User: The target's only tryptophan sits in a loop, just ahead of a proline-rich turn. The protein is the molybdopterin synthase sulfur carrier subunit from a Thermoproteota archaeon, and the binder is a nanobody.

Target: MPLVKVKLYMSFREIAGSEEISLYLPDGATVADMLEEISKELPELGRRIEKEDYILMKGGRWPKPHEKLSEGDEFALFPPVGGGSPEVL

Starting nanobody: DVQLQESGGGLVQAGGSLRLSCAASGSLSDFFTVGWWRQAPGKEREFVARIVSGRTIHLADSVKGRFTISIDSAENTLALQMNRLKPEDTAVYYCFAKLYGKYWGQGTQVTVSS

Predicted complex (target, then binder):
Amino acid sequence: MPLVKVKLYMSFREIAGSEEISLYLPDGATVADMLEEISKELPELGRRIEKEDYILMKGGRWPKPHEKLSEGDEFALFPPVGGGSPEVL
Amino acid sequence: DVQLQESGGGLVQAGGSLRLSCAASGSLSDFFTVGWWRQAPGKEREFVARIVSGRTIHLADSVKGRFTISIDSAENTLALQMNRLKPEDTAVYYCFAKLYGKYWGQGTQVTVSS
Repeated sequence: MPLVKVKLYMSFREIAGSEEISLYLPDGATVADMLEEISKELPELGRRIEKEDYILMKGGRWPKPHEKLSEGDEFALFPPVGGGSPEVL
Repeated sequence: DVQLQESGGGLVQAGGSLRLSCAASGSLSDFFTVGWWRQAPGKEREFVARIVSGRTIHLADSVKGRFTISIDSAENTLALQMNRLKPEDTAVYYCFAKLYGKYWGQGTQVTVSS
């Protein structure tokens, strides 16, 4: 069961009450599965994820949803920068 | 950079059907979410249908039982099959994709006449 860490930034820290969260996931779990698990454990953050109001990074790059998780993986999760607009519509 | 292009809009009588397609410059399986939103004159853009992580389908209550969303992996297109169309379905329909950010197509007009 890989252990992954998700660092939280800006308002997401306040929503979670922490600067990071740690997750155990089954072997073969993907980045998409990680987001689903976050949504289960932290429903208020899960609502932001469902609305597509987040940015997810792994190191300096953008992970793909089907990418498999490895032990010790670290991600950054934060709201969209630039005024929190629900996007450009 | 992700580019999305809709097609298949047009004028149709109430009760009729239309099929919208959206071509993407990247593999649709690489997106966290792909879907359709619409905007009627004088209204805000609203959710219609989406596929999350290539697996989970969500439909707005107003279109359940009438609209079907699917991905054609061989053609790399997102489709919205719209059946039993009503005048209130008249709107510009936008293809949407979420990768690291949000991406929108330019929209395709659907007009349902009574």

How should I read the trials?

Advisor: Every structure and binding effect here is computed, not measured. Each swap is made on the template, the best design so far, and compared with it. Numbering runs sequentially along each chain, without an antibody scheme.

User: What is the expected affinity change for R50T, in CDR2?

Advisor: A decrease. The binder has no reliable pose with either residue, so contacts cannot explain it. The starting design remains the template.

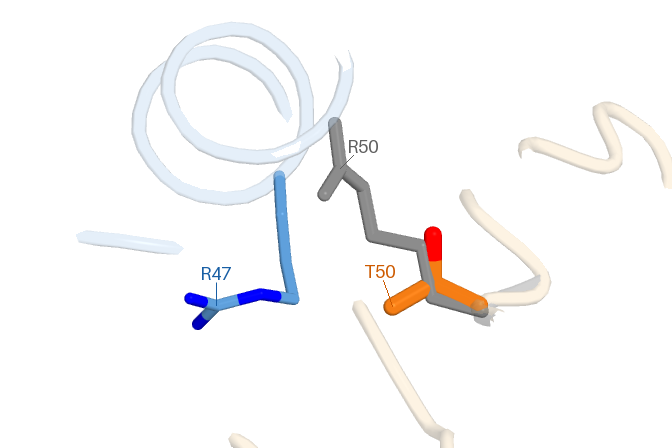
R50T near target R47, with the old binder laid onto the new pose, the old side chain gray, the new one orange and target residues blue. Here and below, any dashes link polar atoms that lie close in one sampled model; only those that persist from model to model count as bonds in the text.

User: Does K98R, in CDR3, hurt binding?

Advisor: Yes, it is predicted to. The charge is conserved, but both poses are too uncertain to suggest a cause. K98 stays.

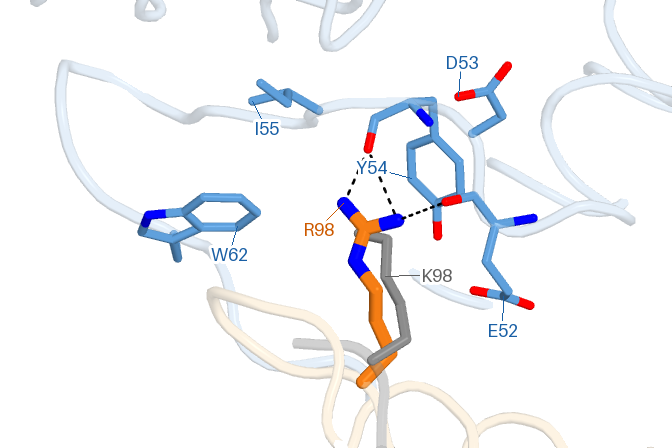
K98R with target E52, D53, Y54, I55 and W62.

User: S53Y in CDR2: keep or toss?

Advisor: Keep; predicted binding improves greatly. A credible pose emerges, with the binder's Y53 lying against target A32, L35 and E36. The broad ring probably covers a helical surface that serine is too small to fill. This becomes the template.

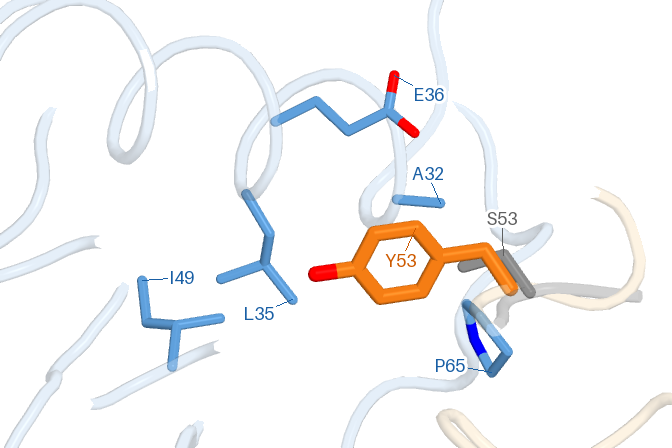
S53Y with target A32, L35, E36, I49 and P65.

User: If we swap in F32L, in CDR1, does the binder hold on any differently?

Advisor: Yes, its predicted hold is far weaker. The binder's F32 nestles among target V31, L35, L56, P63, K64 and P65, whereas leucine leaves no dependable pose. This largely nonpolar patch seems to need a larger, flatter side chain.

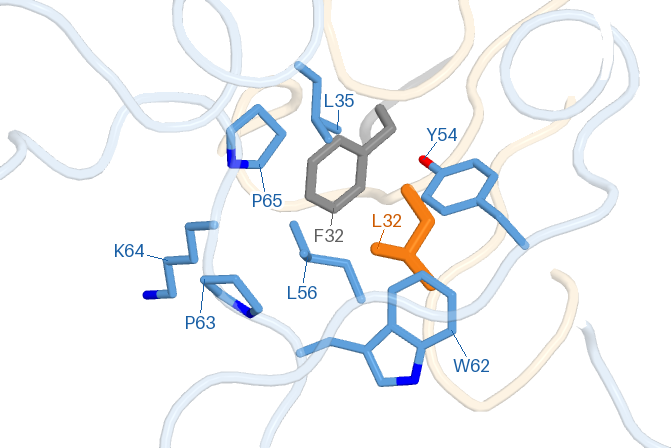
F32L with target L35, Y54, L56, W62, P63, K64 and P65.

User: Pick the word for F32Y: stronger or weaker?

Advisor: Stronger, by prediction. Tyrosine loses the contact with target L56 but retains V31, L35, K64 and P65, and hydrogen-bonds to the backbone of P63. A ring with a polar tip apparently suits the spot, and Y32 joins the template.

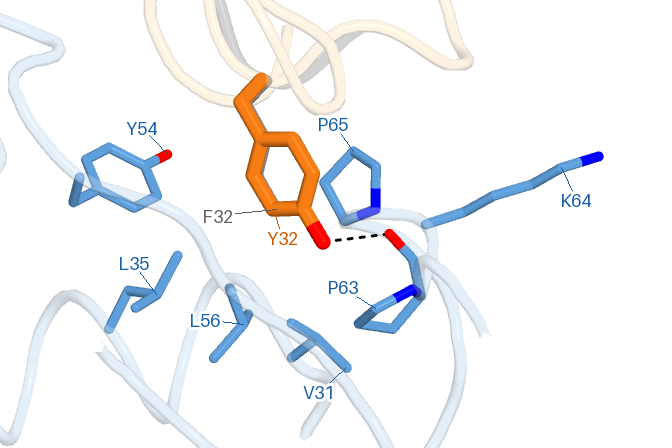
F32Y with target V31, L35, Y54, L56, P63, K64 and P65.

User: Should I expect R50K to boost binding?

Advisor: Yes, a boost is predicted. The binder's R50 hydrogen-bonds to the backbone of target E50. Lysine does too, and adds a salt bridge to target E52, so its compact charged tip may fit this acidic spot better. K50 is carried forward.

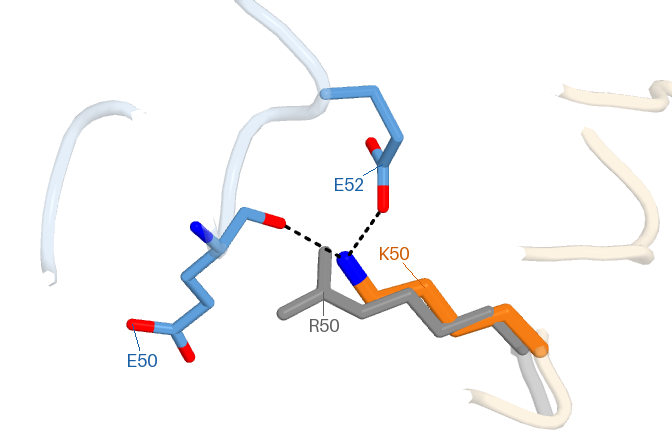
R50K with target E50 and E52.

User: What affinity change is expected for D30H, in CDR1?

Advisor: A large decrease. The binder's D30 rests against target K64, forms a salt bridge with it and hydrogen-bonds to H66. Histidine only rests against K64, and the lost polar contacts plausibly account for the drop.

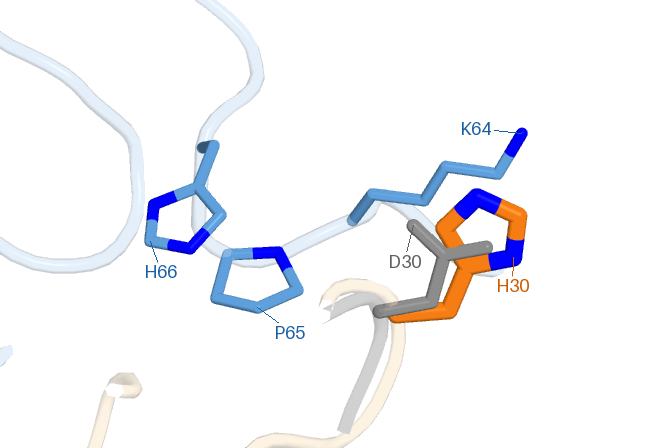
D30H with target K64, P65 and H66.

User: Does D30F hurt binding?

Advisor: Yes, severely, in the prediction. Phenylalanine also leans on target K64, but can form neither the salt bridge nor the hydrogen bond. Nonpolar bulk appears to be no substitute.

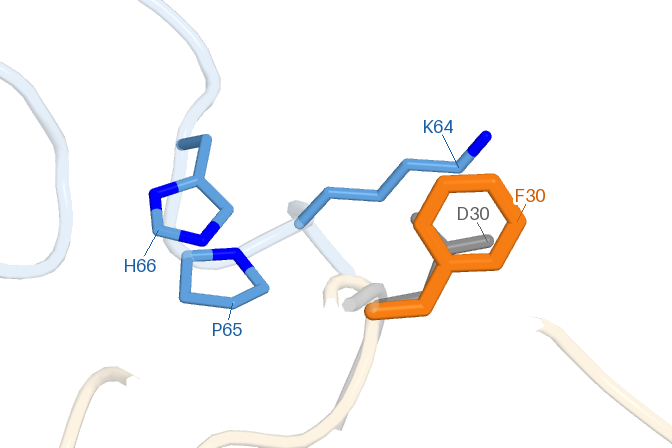
D30F with target K64, P65 and H66.

User: Keep or toss D30K?

Advisor: Toss; modelled binding worsens sharply, and the pose becomes uncertain. A positive charge where aspartate paired with target K64 would likely be repelled.

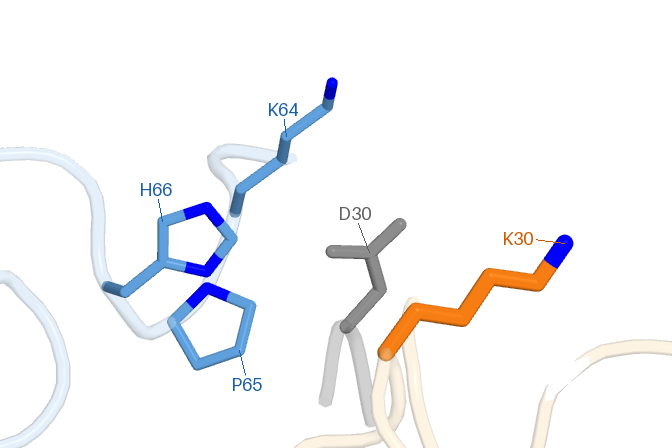
D30K with target K64, P65 and H66.

User: With D30Q swapped in, is the hold any different?

Advisor: Yes, it is predicted to be much looser. Glutamine only grazes target K64 and P65. With aromatic, basic and neutral polar replacements all faring poorly, a short acidic side chain seems to be what matters. D30 stays.

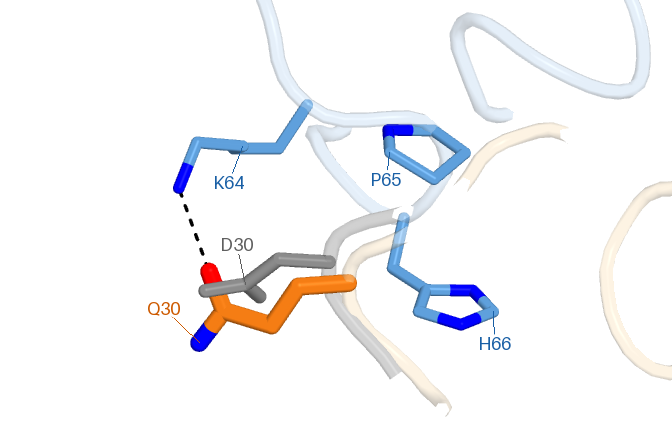
D30Q with target K64, P65 and H66.

User: Stronger or weaker for T33A, also in CDR1?

Advisor: Stronger, as computed. The binder's T33 touches target E52 and hydrogen-bonds to it, while alanine keeps just the touch. The contacts don't explain the gain, though a smaller residue might give E52 more room. A33 enters the template.

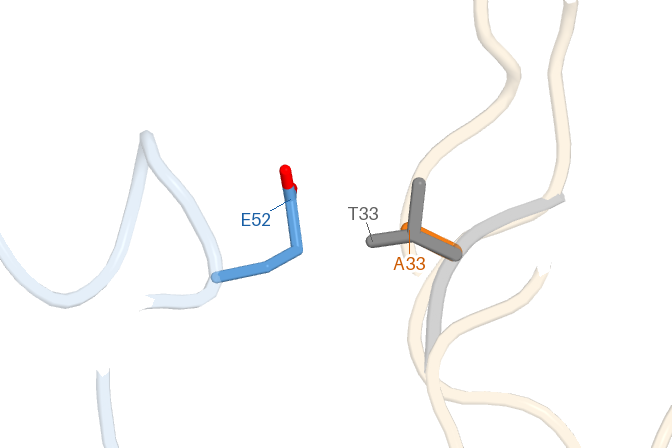
T33A with target E52.

User: Should I expect a boost from F96K, in CDR3?

Advisor: No, expect a steep decline. The binder's F96 presses against target E52, and lysine trades that for a salt bridge to the same residue. The ring's packing, or perhaps its support of the binder's own loops, seems worth more than another charge pair. F96 stays.

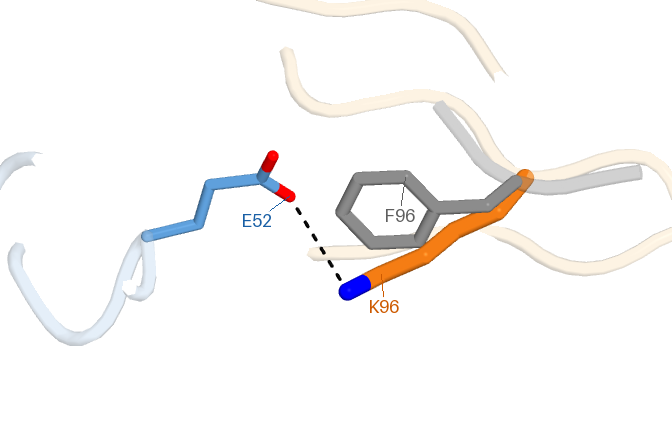
F96K with target E52.

User: What is the expected affinity change for K50R on this template?

Advisor: A large decrease. This time arginine matches lysine's contacts, both the hydrogen bond to target E50's backbone and the salt bridge to E52, so these don't explain the gap. The result does agree with the earlier preference for lysine, which stays.

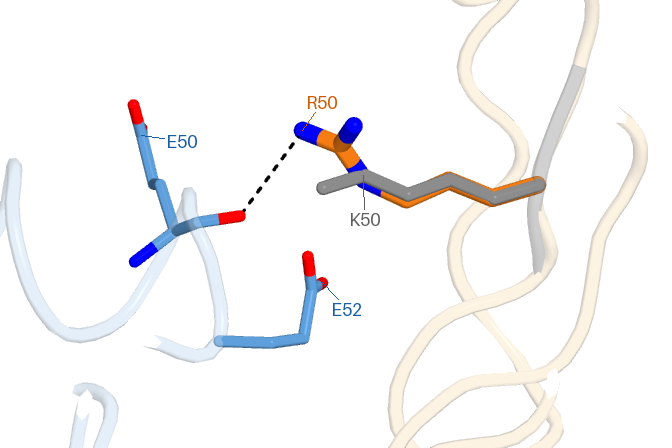
K50R with target E50 and E52.

User: Does R55I, in CDR2, hurt binding?

Advisor: Yes, the predicted loss is large. The binder's R55 forms salt bridges with target D33 and E36, whereas isoleucine makes no lasting contact. That acidic helix face probably calls for reach and positive charge, so R55 is retained.

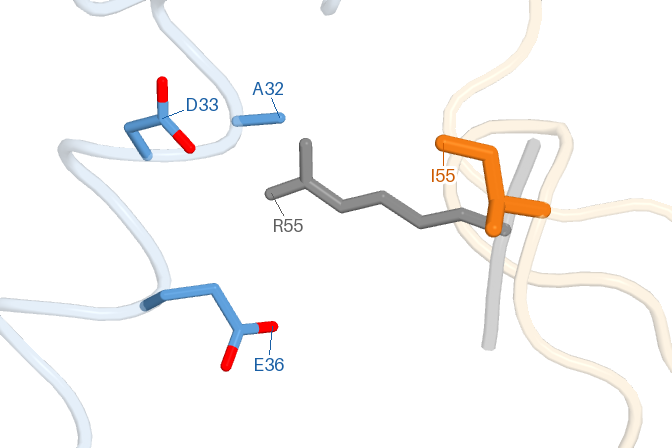
R55I with target A32, D33 and E36.

User: F31Y in CDR1: keep or toss?

Advisor: Either; predicted binding is about the same. Both rings merely brush target P65. The binder's D30 regains a hydrogen bond to target H66 that the current template lacks, with no clear benefit. The template keeps F31.

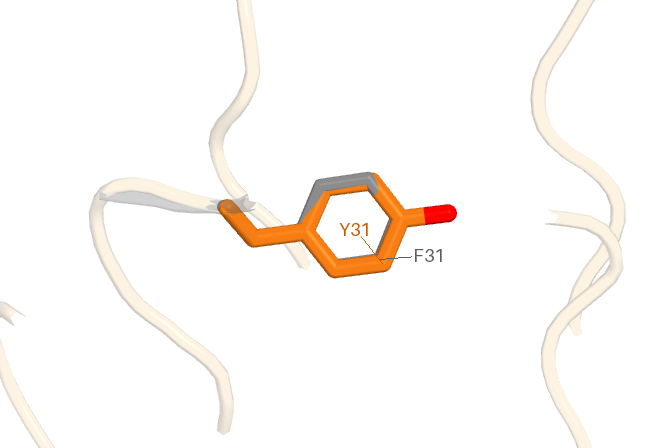
F31Y, with no target residue close enough to be drawn.

User: If we swap in K50H, does the hold change?

Advisor: Yes, it is predicted to weaken greatly. Lysine reaches target E50's backbone and E52, but histidine yields no trustworthy pose. Being shorter and mostly uncharged, it probably cannot do the same job. K50 stays.

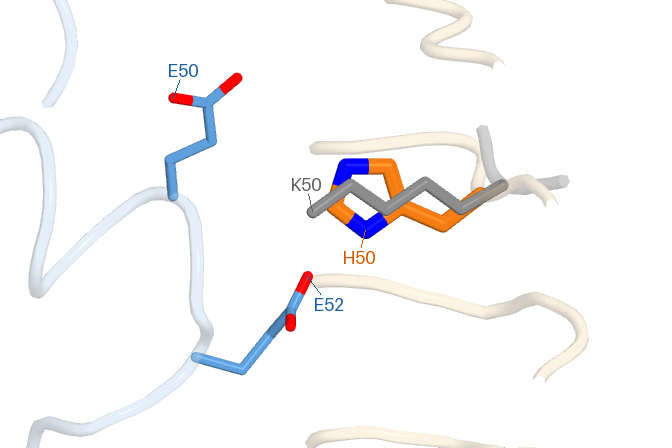
K50H with target E50 and E52.

User: Which design comes out best overall?

Advisor: The one carrying F32Y+T33A+R50K+S53Y. It is predicted to bind far better than the start, and its interface is modelled with confidence.

Final nanobody: DVQLQESGGGLVQAGGSLRLSCAASGSLSDFYAVGWWRQAPGKEREFVAKIVYGRTIHLADSVKGRFTISIDSAENTLALQMNRLKPEDTAVYYCFAKLYGKYWGQGTQVTVSS

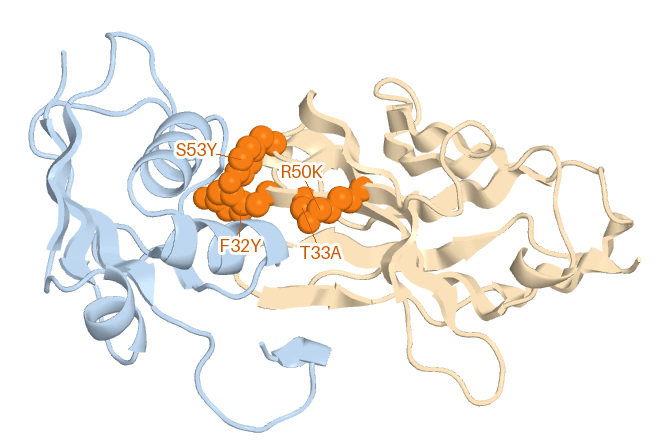
The whole final complex, with the target pale blue, the binder pale orange and the side chains that differ from the start as orange spheres.

User: So what does this target want from a binder?

Advisor: The predictions favor aromatic rings on its nonpolar patches, with well-fitted charges around them. Binder Y53 covers the helix at target A32, L35 and E36, while binder Y32 sits among target V31, L35, K64 and P65 and bonds to the P63 backbone.

Around target E52, they favor lysine at binder position 50, a small alanine at 33 and phenylalanine at 96. Binder R55 supplies positive charge for target D33 and E36. Aspartate is preferred at binder position 30, beside target K64, although the final model shows only packing there.

In CDR3, binder K98 meets target E52 and Y54, and fares better than arginine in a comparison without a reliable pose. Other contacts go untested: binder Y100 against the tryptophan, target W62; binder K102 with target K51, E52 and D53; and the backbone of binder S29 with target H66. Binder position 31 takes phenylalanine or tyrosine about equally.

On the binder, the predictions argue against giving up the rings at 32, 53 or 96, removing the charges at 30 or 55, and putting arginine, histidine or threonine at 50.